Scientist: A target lysine, held between two antibody glutamates, marks this site on the Nudix hydrolase domain of human nucleoside diphosphate-linked moiety X motif 6. The binder is an antibody Fv, numbered sequentially along each chain.

The target sequence is SHQVGVAGAVFDESTRKILVVQDRNKLKNMWKFPGGLSEPEEDIGDTAVREVFEETGIKSEFRSVLSIRQQHTNPGAFGKSDMYIICRLKPYSFTINFCQEECLRCEWMDLNDLAKTENTTPITSRVARLLLY

The starting antibody is VH: QVQLVQSGAEVKKPGASVKVSCKGSGYTFTDYFIHWVRQAPGQRLEWIGEILPRFGLTRYNQKFKGRVTLTVDISASTAYMELSSLRSEDTAVYYCAREDRDIQGLDIWGQGTLVTVSS VL: DVVMTQSPLSLPVTPGEPASISCRSSQSLLDSNGKNQLNWYLQKPGQSPQLLIYGASNRLSGVPDRFSGSGSGTDFTLKISRVEAEDVGVYYCMQNLQVPYTFGQGTKVEIK

Structure prediction before any mutation:
Amino acid sequence: SHQVGVAGAVFDESTRKILVVQDRNKLKNMWKFPGGLSEPEEDIGDTAVREVFEETGIKSEFRSVLSIRQQHTNPGAFGKSDMYIICRLKPYSFTINFCQEECLRCEWMDLNDLAKTENTTPITSRVARLLLY
Amino acid sequence: QVQLVQSGAEVKKPGASVKVSCKGSGYTFTDYFIHWVRQAPGQRLEWIGEILPRFGLTRYNQKFKGRVTLTVDISASTAYMELSSLRSEDTAVYYCAREDRDIQGLDIWGQGTLVTVSS
Amino acid sequence: DVVMTQSPLSLPVTPGEPASISCRSSQSLLDSNGKNQLNWYLQKPGQSPQLLIYGASNRLSGVPDRFSGSGSGTDFTLKISRVEAEDVGVYYCMQNLQVPYTFGQGTKVEIK
Repeated sequence: SHQVGVAGAVFDESTRKILVVQDRNKLKNMWKFPGGLSEPEEDIGDTAVREVFEETGIKSEFRSVLSIRQQHTNPGAFGKSDMYIICRLKPYSFTINFCQEECLRCEWMDLNDLAKTENTTPITSRVARLLLY
Repeated sequence: QVQLVQSGAEVKKPGASVKVSCKGSGYTFTDYFIHWVRQAPGQRLEWIGEILPRFGLTRYNQKFKGRVTLTVDISASTAYMELSSLRSEDTAVYYCAREDRDIQGLDIWGQGTLVTVSS
Repeated sequence: DVVMTQSPLSLPVTPGEPASISCRSSQSLLDSNGKNQLNWYLQKPGQSPQLLIYGASNRLSGVPDRFSGSGSGTDFTLKISRVEAEDVGVYYCMQNLQVPYTFGQGTKVEIK
């Protein structure tokens, strides 16, 4: 097995809102997609669906891969490659019940607002702009 | 064709535990949340919790947290609810039900399992 | 917890006559998409509950069109346009907006 980080960009096409979280124990006020590490032998789409549900309570289905970032020499990986994959997910539940111990905030954000905000990471902003296109 | 079949009635003493099974057939068991709901005699239905079999992901009614455990055996297409530290007020019919993903409702229910807790 | 309150709790009806059941929630059941997270179930004597209406107003496939649901926010209604003998049982509303999901007290519909 290897370290694969997976995030779910849960996009509700009918409202054009996307699910975002702020981590309680990380950089303040930075929006990102919910996600986590894949488990051994777990498909990346399954990781995305699982992590989204665990963090936010939102039930979803895998649709596609939006972005893959690979880093071959990560000081924390001890010779392993890190992968960060962002999956497009379709929600089928819409009421947020997020884990308050892990997340400071969780909300459905207008996609245009996410693409414009300075309170996000470059990869998150890039994916938001990709989905607008 | 889609079915949930539960284990038979149980009689237990206070302080014991009970484990009720719920076998799903006629659909892809791993892909649908299974909910557990109970009904004490003459009382309303009460939601206990839910589990997604593919990942064993659970959410519980806080009222039961610490006493209830939801699990699955994917190879047997069977969900389980275990309730510990039983009290007389836990006497109820316990149901499993499947949540349909498109309608967000409990569209298929098991037949129910009566659990009687008496001294 | 979201409290669900039904009325009436007992509803004797003459066959062929209409029936109306009210369900009220302690807070709005509109989700972030503007959809009502309210379902109606019927529990016939000796049987498990069965889903009739989802999303406040949508009939499940196979449910007769004499059943209809309406309402939004905190006030919801289930109507049966002409009650038949097979409609006897206890009707429950259920909110699935937030955990824990909760049911109303039930409305027992009986034939006079």

How do they meet?

Colleague: All structures and binding changes here are computed predictions, with no measurement to confirm them. That lysine, target K59, forms salt bridges with heavy E50 and heavy E99. CDR-H2 lies against the target helix carrying F53, CDR-H3 reaches target E61 and Y92, and the light chain covers the region around target F94. I label antibody residues heavy or light; all others are the target's.

Scientist: What happens with heavy F55T and light L97F together?

Colleague: The modelled interface deteriorates slightly, so the starting design stays. In CDR-H2, heavy F55 rests against target D46, V49 and R50, whereas threonine only grazes D46. In CDR-L3, light F97 keeps the contact with target T95 and adds a backbone hydrogen bond to N97. Losing the ring on the helix may outweigh that gain, but the two mutations are not separated.

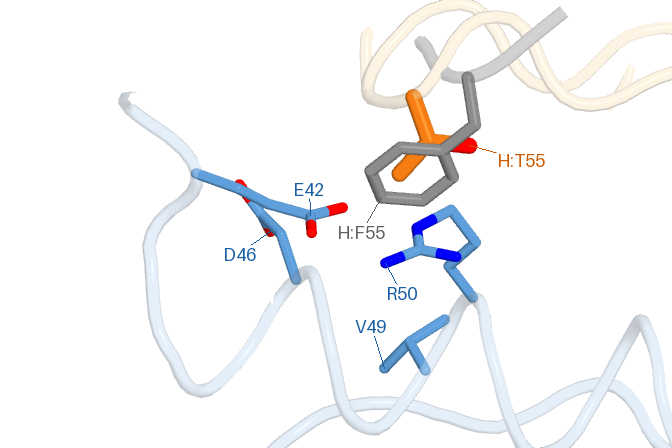
Heavy F55T is shown near target D46, V49 and R50, with the old side chain gray, the new one orange and target residues blue. These views use one predicted model apiece and draw its polar contacts as dashes; the text goes by what most predictions agree on, which may be fewer bonds.

Scientist: And light N33R, in CDR-L1?

Colleague: The modelled interface improves, making this the best design so far. Both side chains lie against target T15 and F94, but arginine gives up asparagine's hydrogen bond to D12. With no new contact appearing, the contacts don't explain the gain.

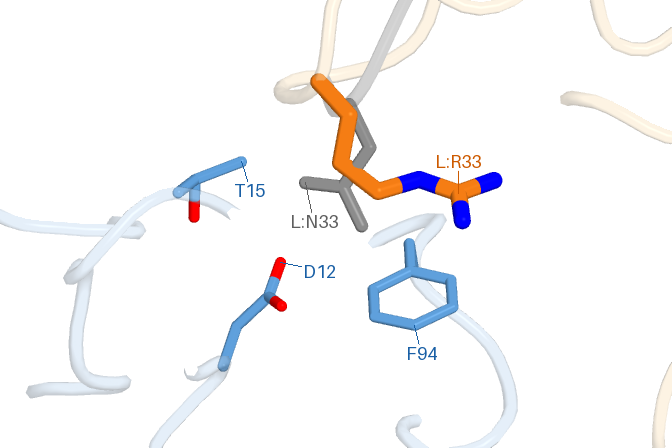
Light N33R is shown with target D12, T15 and F94.

Scientist: What does adding light L97Y do?

Colleague: It improves the modelled interface and is carried forward. Tyrosine preserves the packing and backbone hydrogen bond that leucine now has with target T95, and adds a backbone bond to N97. Meanwhile, light R33 gains a salt bridge to target D12 and a hydrogen bond to S14, and light D31 meets target F94. The larger residue may help seat both light loops.

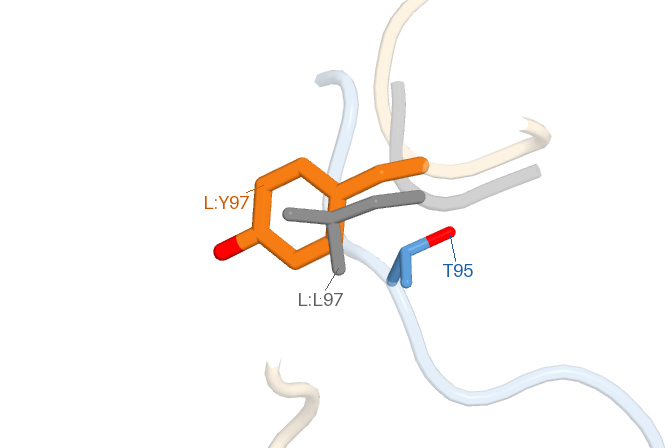
Light L97Y appears beside target T95.

Scientist: How about heavy L57A with heavy Q104L?

Colleague: With this pair the modelled interface improves, and both join the best design so far. In CDR-H2, heavy A57 keeps leucine's contact with target F53 but lets go of R50. Nearby, heavy R59 gains hydrogen bonds to the backbone of target F53 and E54, perhaps because it has more room. In CDR-H3, heavy L104 trades glutamine's hydrogen bond to the target Y92 backbone for packing against that residue, while still touching S93. Leucine plausibly suits an aromatic neighbour, though neither mutation can take the credit alone.

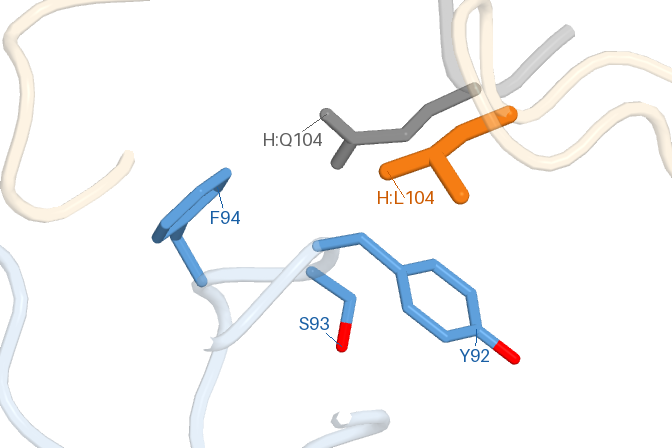
Heavy Q104L is drawn with target Y92, S93 and F94.

Scientist: What comes of heavy H35W plus heavy R101T?

Colleague: The modelled interface deteriorates sharply, and neither is kept. Heavy position 35, in CDR-H1, only brushes target K59 with either side chain. In CDR-H3, heavy T101 still touches target Y92 but lacks arginine's salt bridge and packing with E61. That loss is a likely cause, although the bulky tryptophan could also contribute.

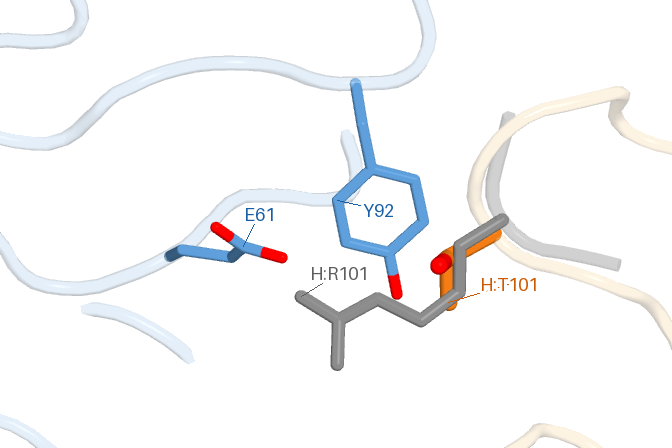
Heavy R101T is shown alongside target E61 and Y92.

Scientist: And heavy E50Q alone?

Colleague: The modelled interface is essentially unchanged, so glutamate stays. This CDR-H2 position loses its salt bridge to target K59, and glutamine only skims F53 and K59. The bridge seems dispensable, possibly because heavy E99 also pairs with that lysine.

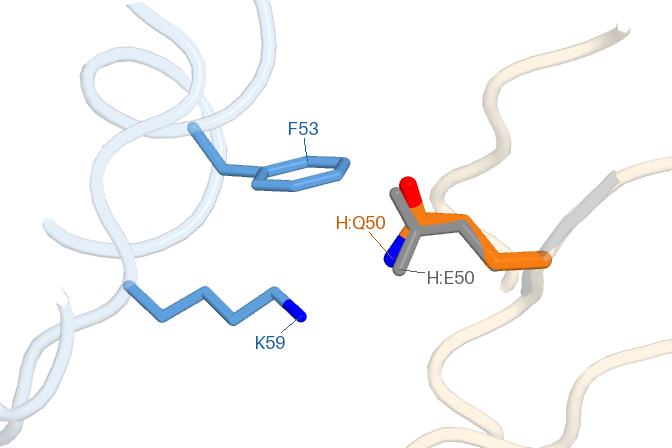
Heavy E50Q appears with target F53 and K59.

Scientist: Back in CDR-L1, how does light D31M fare?

Colleague: The modelled interface deteriorates greatly, and aspartate is retained. Methionine keeps the contact with target F94 and adds T95, yet the heavy chain loses contacts with target R50, E54 and Y92. The short, charged aspartate may support a loop shape or docking angle that a long, nonpolar side chain disturbs.

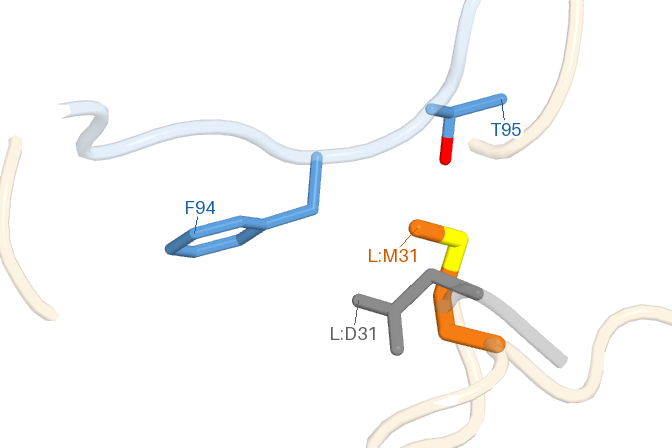
Light D31M is drawn beside target F94 and T95.

Scientist: What about the reversal, light R33N?

Colleague: It makes the modelled interface deteriorate, so arginine remains. Asparagine still touches target F94, but a hydrogen bond replaces the salt bridge to D12, and the bond to S14 disappears. Heavy R59 also loses its bonds to the target backbone. Asparagine may be too short to engage D12 and S14 together.

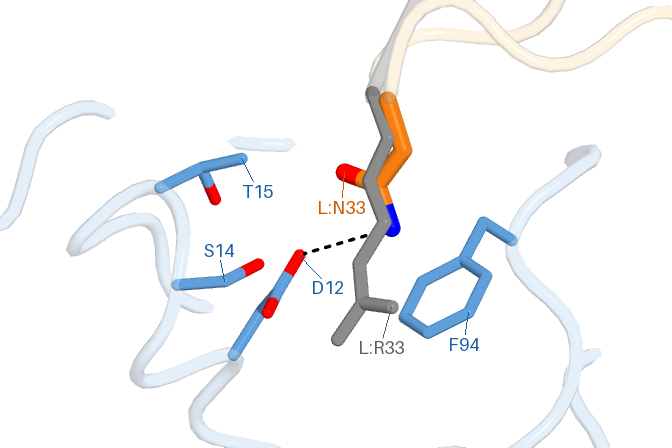
Light R33N is shown among target D12, S14, T15 and F94.

Scientist: Suppose the design carries heavy R59K and heavy R101Y?

Colleague: Then the modelled interface deteriorates markedly, and both are dropped. Lysine at heavy 59 keeps the packing with target F53 and the bonds to the E54 and N97 backbone, but loses the F53 hydrogen bond and N97 packing. Heavy Y101 touches target Y92 but loses E61. Once more, a large setback accompanies the loss of that salt bridge, though a second mutation again clouds the cause.

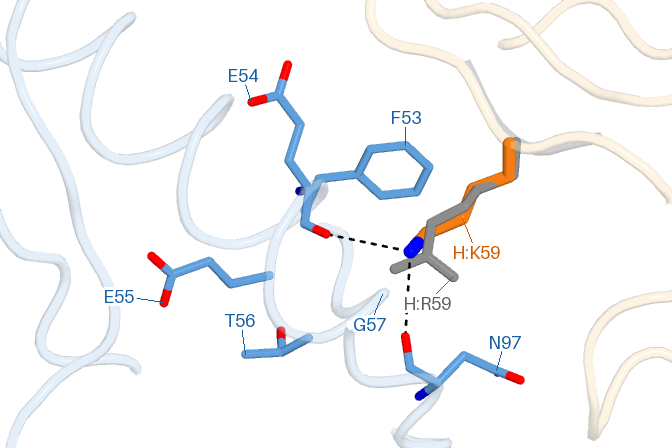
Heavy R59K appears near target F53, E54 and N97.

Scientist: And heavy E50D with light Q37N?

Colleague: The modelled interface deteriorates, so neither goes forward. Both shorten a side chain. Heavy D50 loses the salt bridge to target K59, while light N37, in CDR-L1, still meets target T95. Since heavy E50Q loses the same bridge without penalty, the cause may lie elsewhere, perhaps in the accompanying loss of heavy R59's bonds to the target backbone.

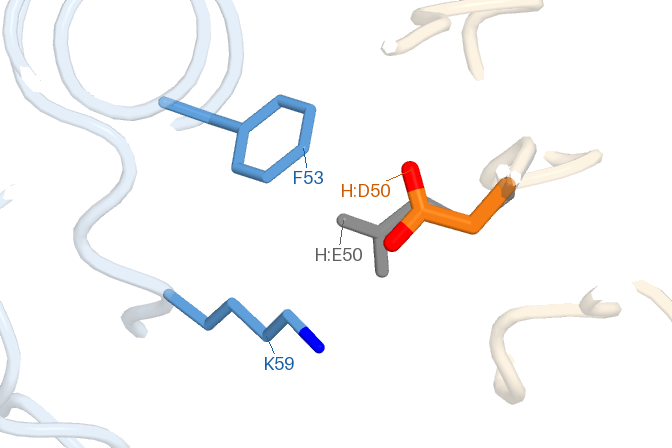
Heavy E50D is drawn with target F53 and K59.

Scientist: What does light R33Q give?

Colleague: The modelled interface holds about level, and the best design so far keeps arginine. Glutamine cannot form the salt bridge, but it hydrogen-bonds to both target D12 and S14 and still lies against F94. Set beside asparagine, this suggests that reach and hydrogen bonding matter more here than charge.

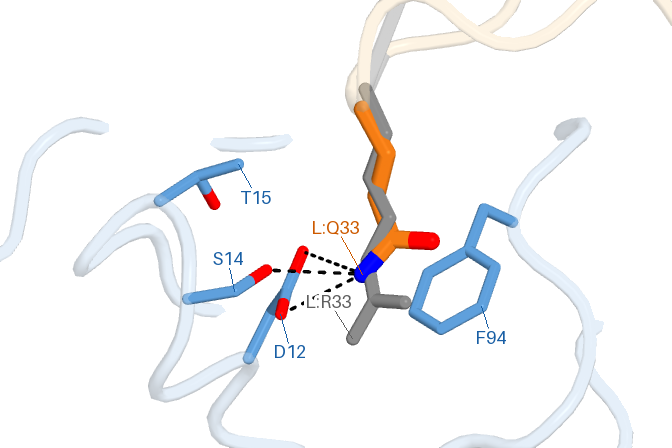
Light R33Q is shown with target D12, S14, T15 and F94.

Scientist: How do heavy R101M and light R33Y do together?

Colleague: The modelled interface deteriorates severely, and the pair is discarded. The arginines being replaced pair with target E61 and D12, respectively, and neither new residue is charged. The predicted placement of the antibody is too uncertain to describe new contacts or apportion blame.

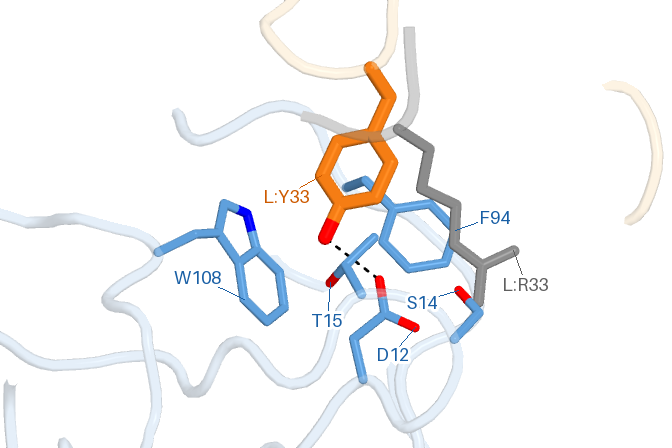
Light R33Y appears amid target D12, S14, T15, F94 and W108.

Scientist: What about heavy T58A with light S32I?

Colleague: The modelled interface improves slightly, and both are carried forward. Heavy position 58, in CDR-H2, hardly reaches target F53 either way. In CDR-L1, light I32 keeps serine's contact with target W108 and adds F94, a plausible fit for a nonpolar side chain, though its effect is not isolated. Heavy R59 loses its bonds to the target backbone here too, so those bonds alone do not decide the outcome.

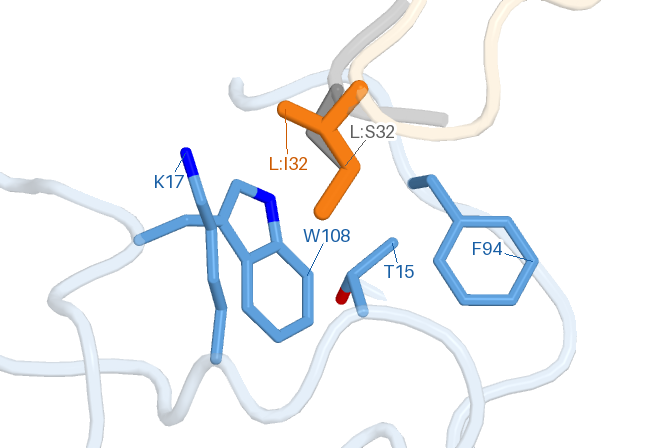
Light S32I is drawn near target T15, K17, F94 and W108.

Scientist: And light K35R?

Colleague: There is little change in the modelled interface, so lysine stays. Neither side chain at this CDR-L1 position makes a lasting target contact, which probably explains the indifference despite some shifts in packing elsewhere.

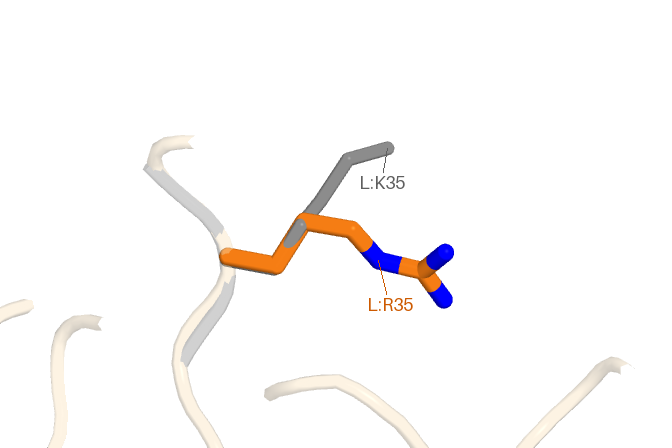
Light K35R is shown with no target residue close enough to draw.

Scientist: Which design is best overall?

Colleague: The one combining heavy L57A, T58A and Q104L with light S32I, N33R and L97Y. Its modelled interface improves greatly over the start and is predicted with confidence.

Its sequence is VH: QVQLVQSGAEVKKPGASVKVSCKGSGYTFTDYFIHWVRQAPGQRLEWIGEILPRFGAARYNQKFKGRVTLTVDISASTAYMELSSLRSEDTAVYYCAREDRDILGLDIWGQGTLVTVSS VL: DVVMTQSPLSLPVTPGEPASISCRSSQSLLDIRGKNQLNWYLQKPGQSPQLLIYGASNRLSGVPDRFSGSGSGTDFTLKISRVEAEDVGVYYCMQNYQVPYTFGQGTKVEIK

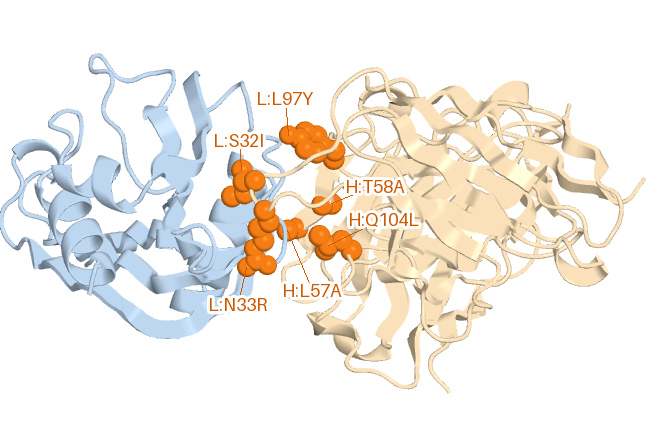
The whole final complex shows the target in pale blue and the antibody in pale orange, with side chains that differ from the start as orange spheres.

Scientist: So what does this target want from a binder?

Colleague: On the heavy chain, the predictions favor aromatic rings at 33 and 55 against the target helix, a small residue at 57, arginine at 59 beside target F53, arginine at 101 facing target E61, and leucine at 104 against target Y92. Heavy E99 and heavy E50 pair with target K59, though glutamine serves about as well at heavy 50.

On the light chain, they favor aspartate at 31, a nonpolar side chain at 32 against target F94 and W108, a long hydrogen-bond donor at 33 for target D12 and S14, and tyrosine at 97 along target T95 and N97.

They argue against methionine at light 31 and asparagine at light 33. Replacing heavy R101 or shrinking heavy F55 also looks risky, although those warnings, like the preferences at heavy 57, 59 and 104 and light 32, rest on paired mutations.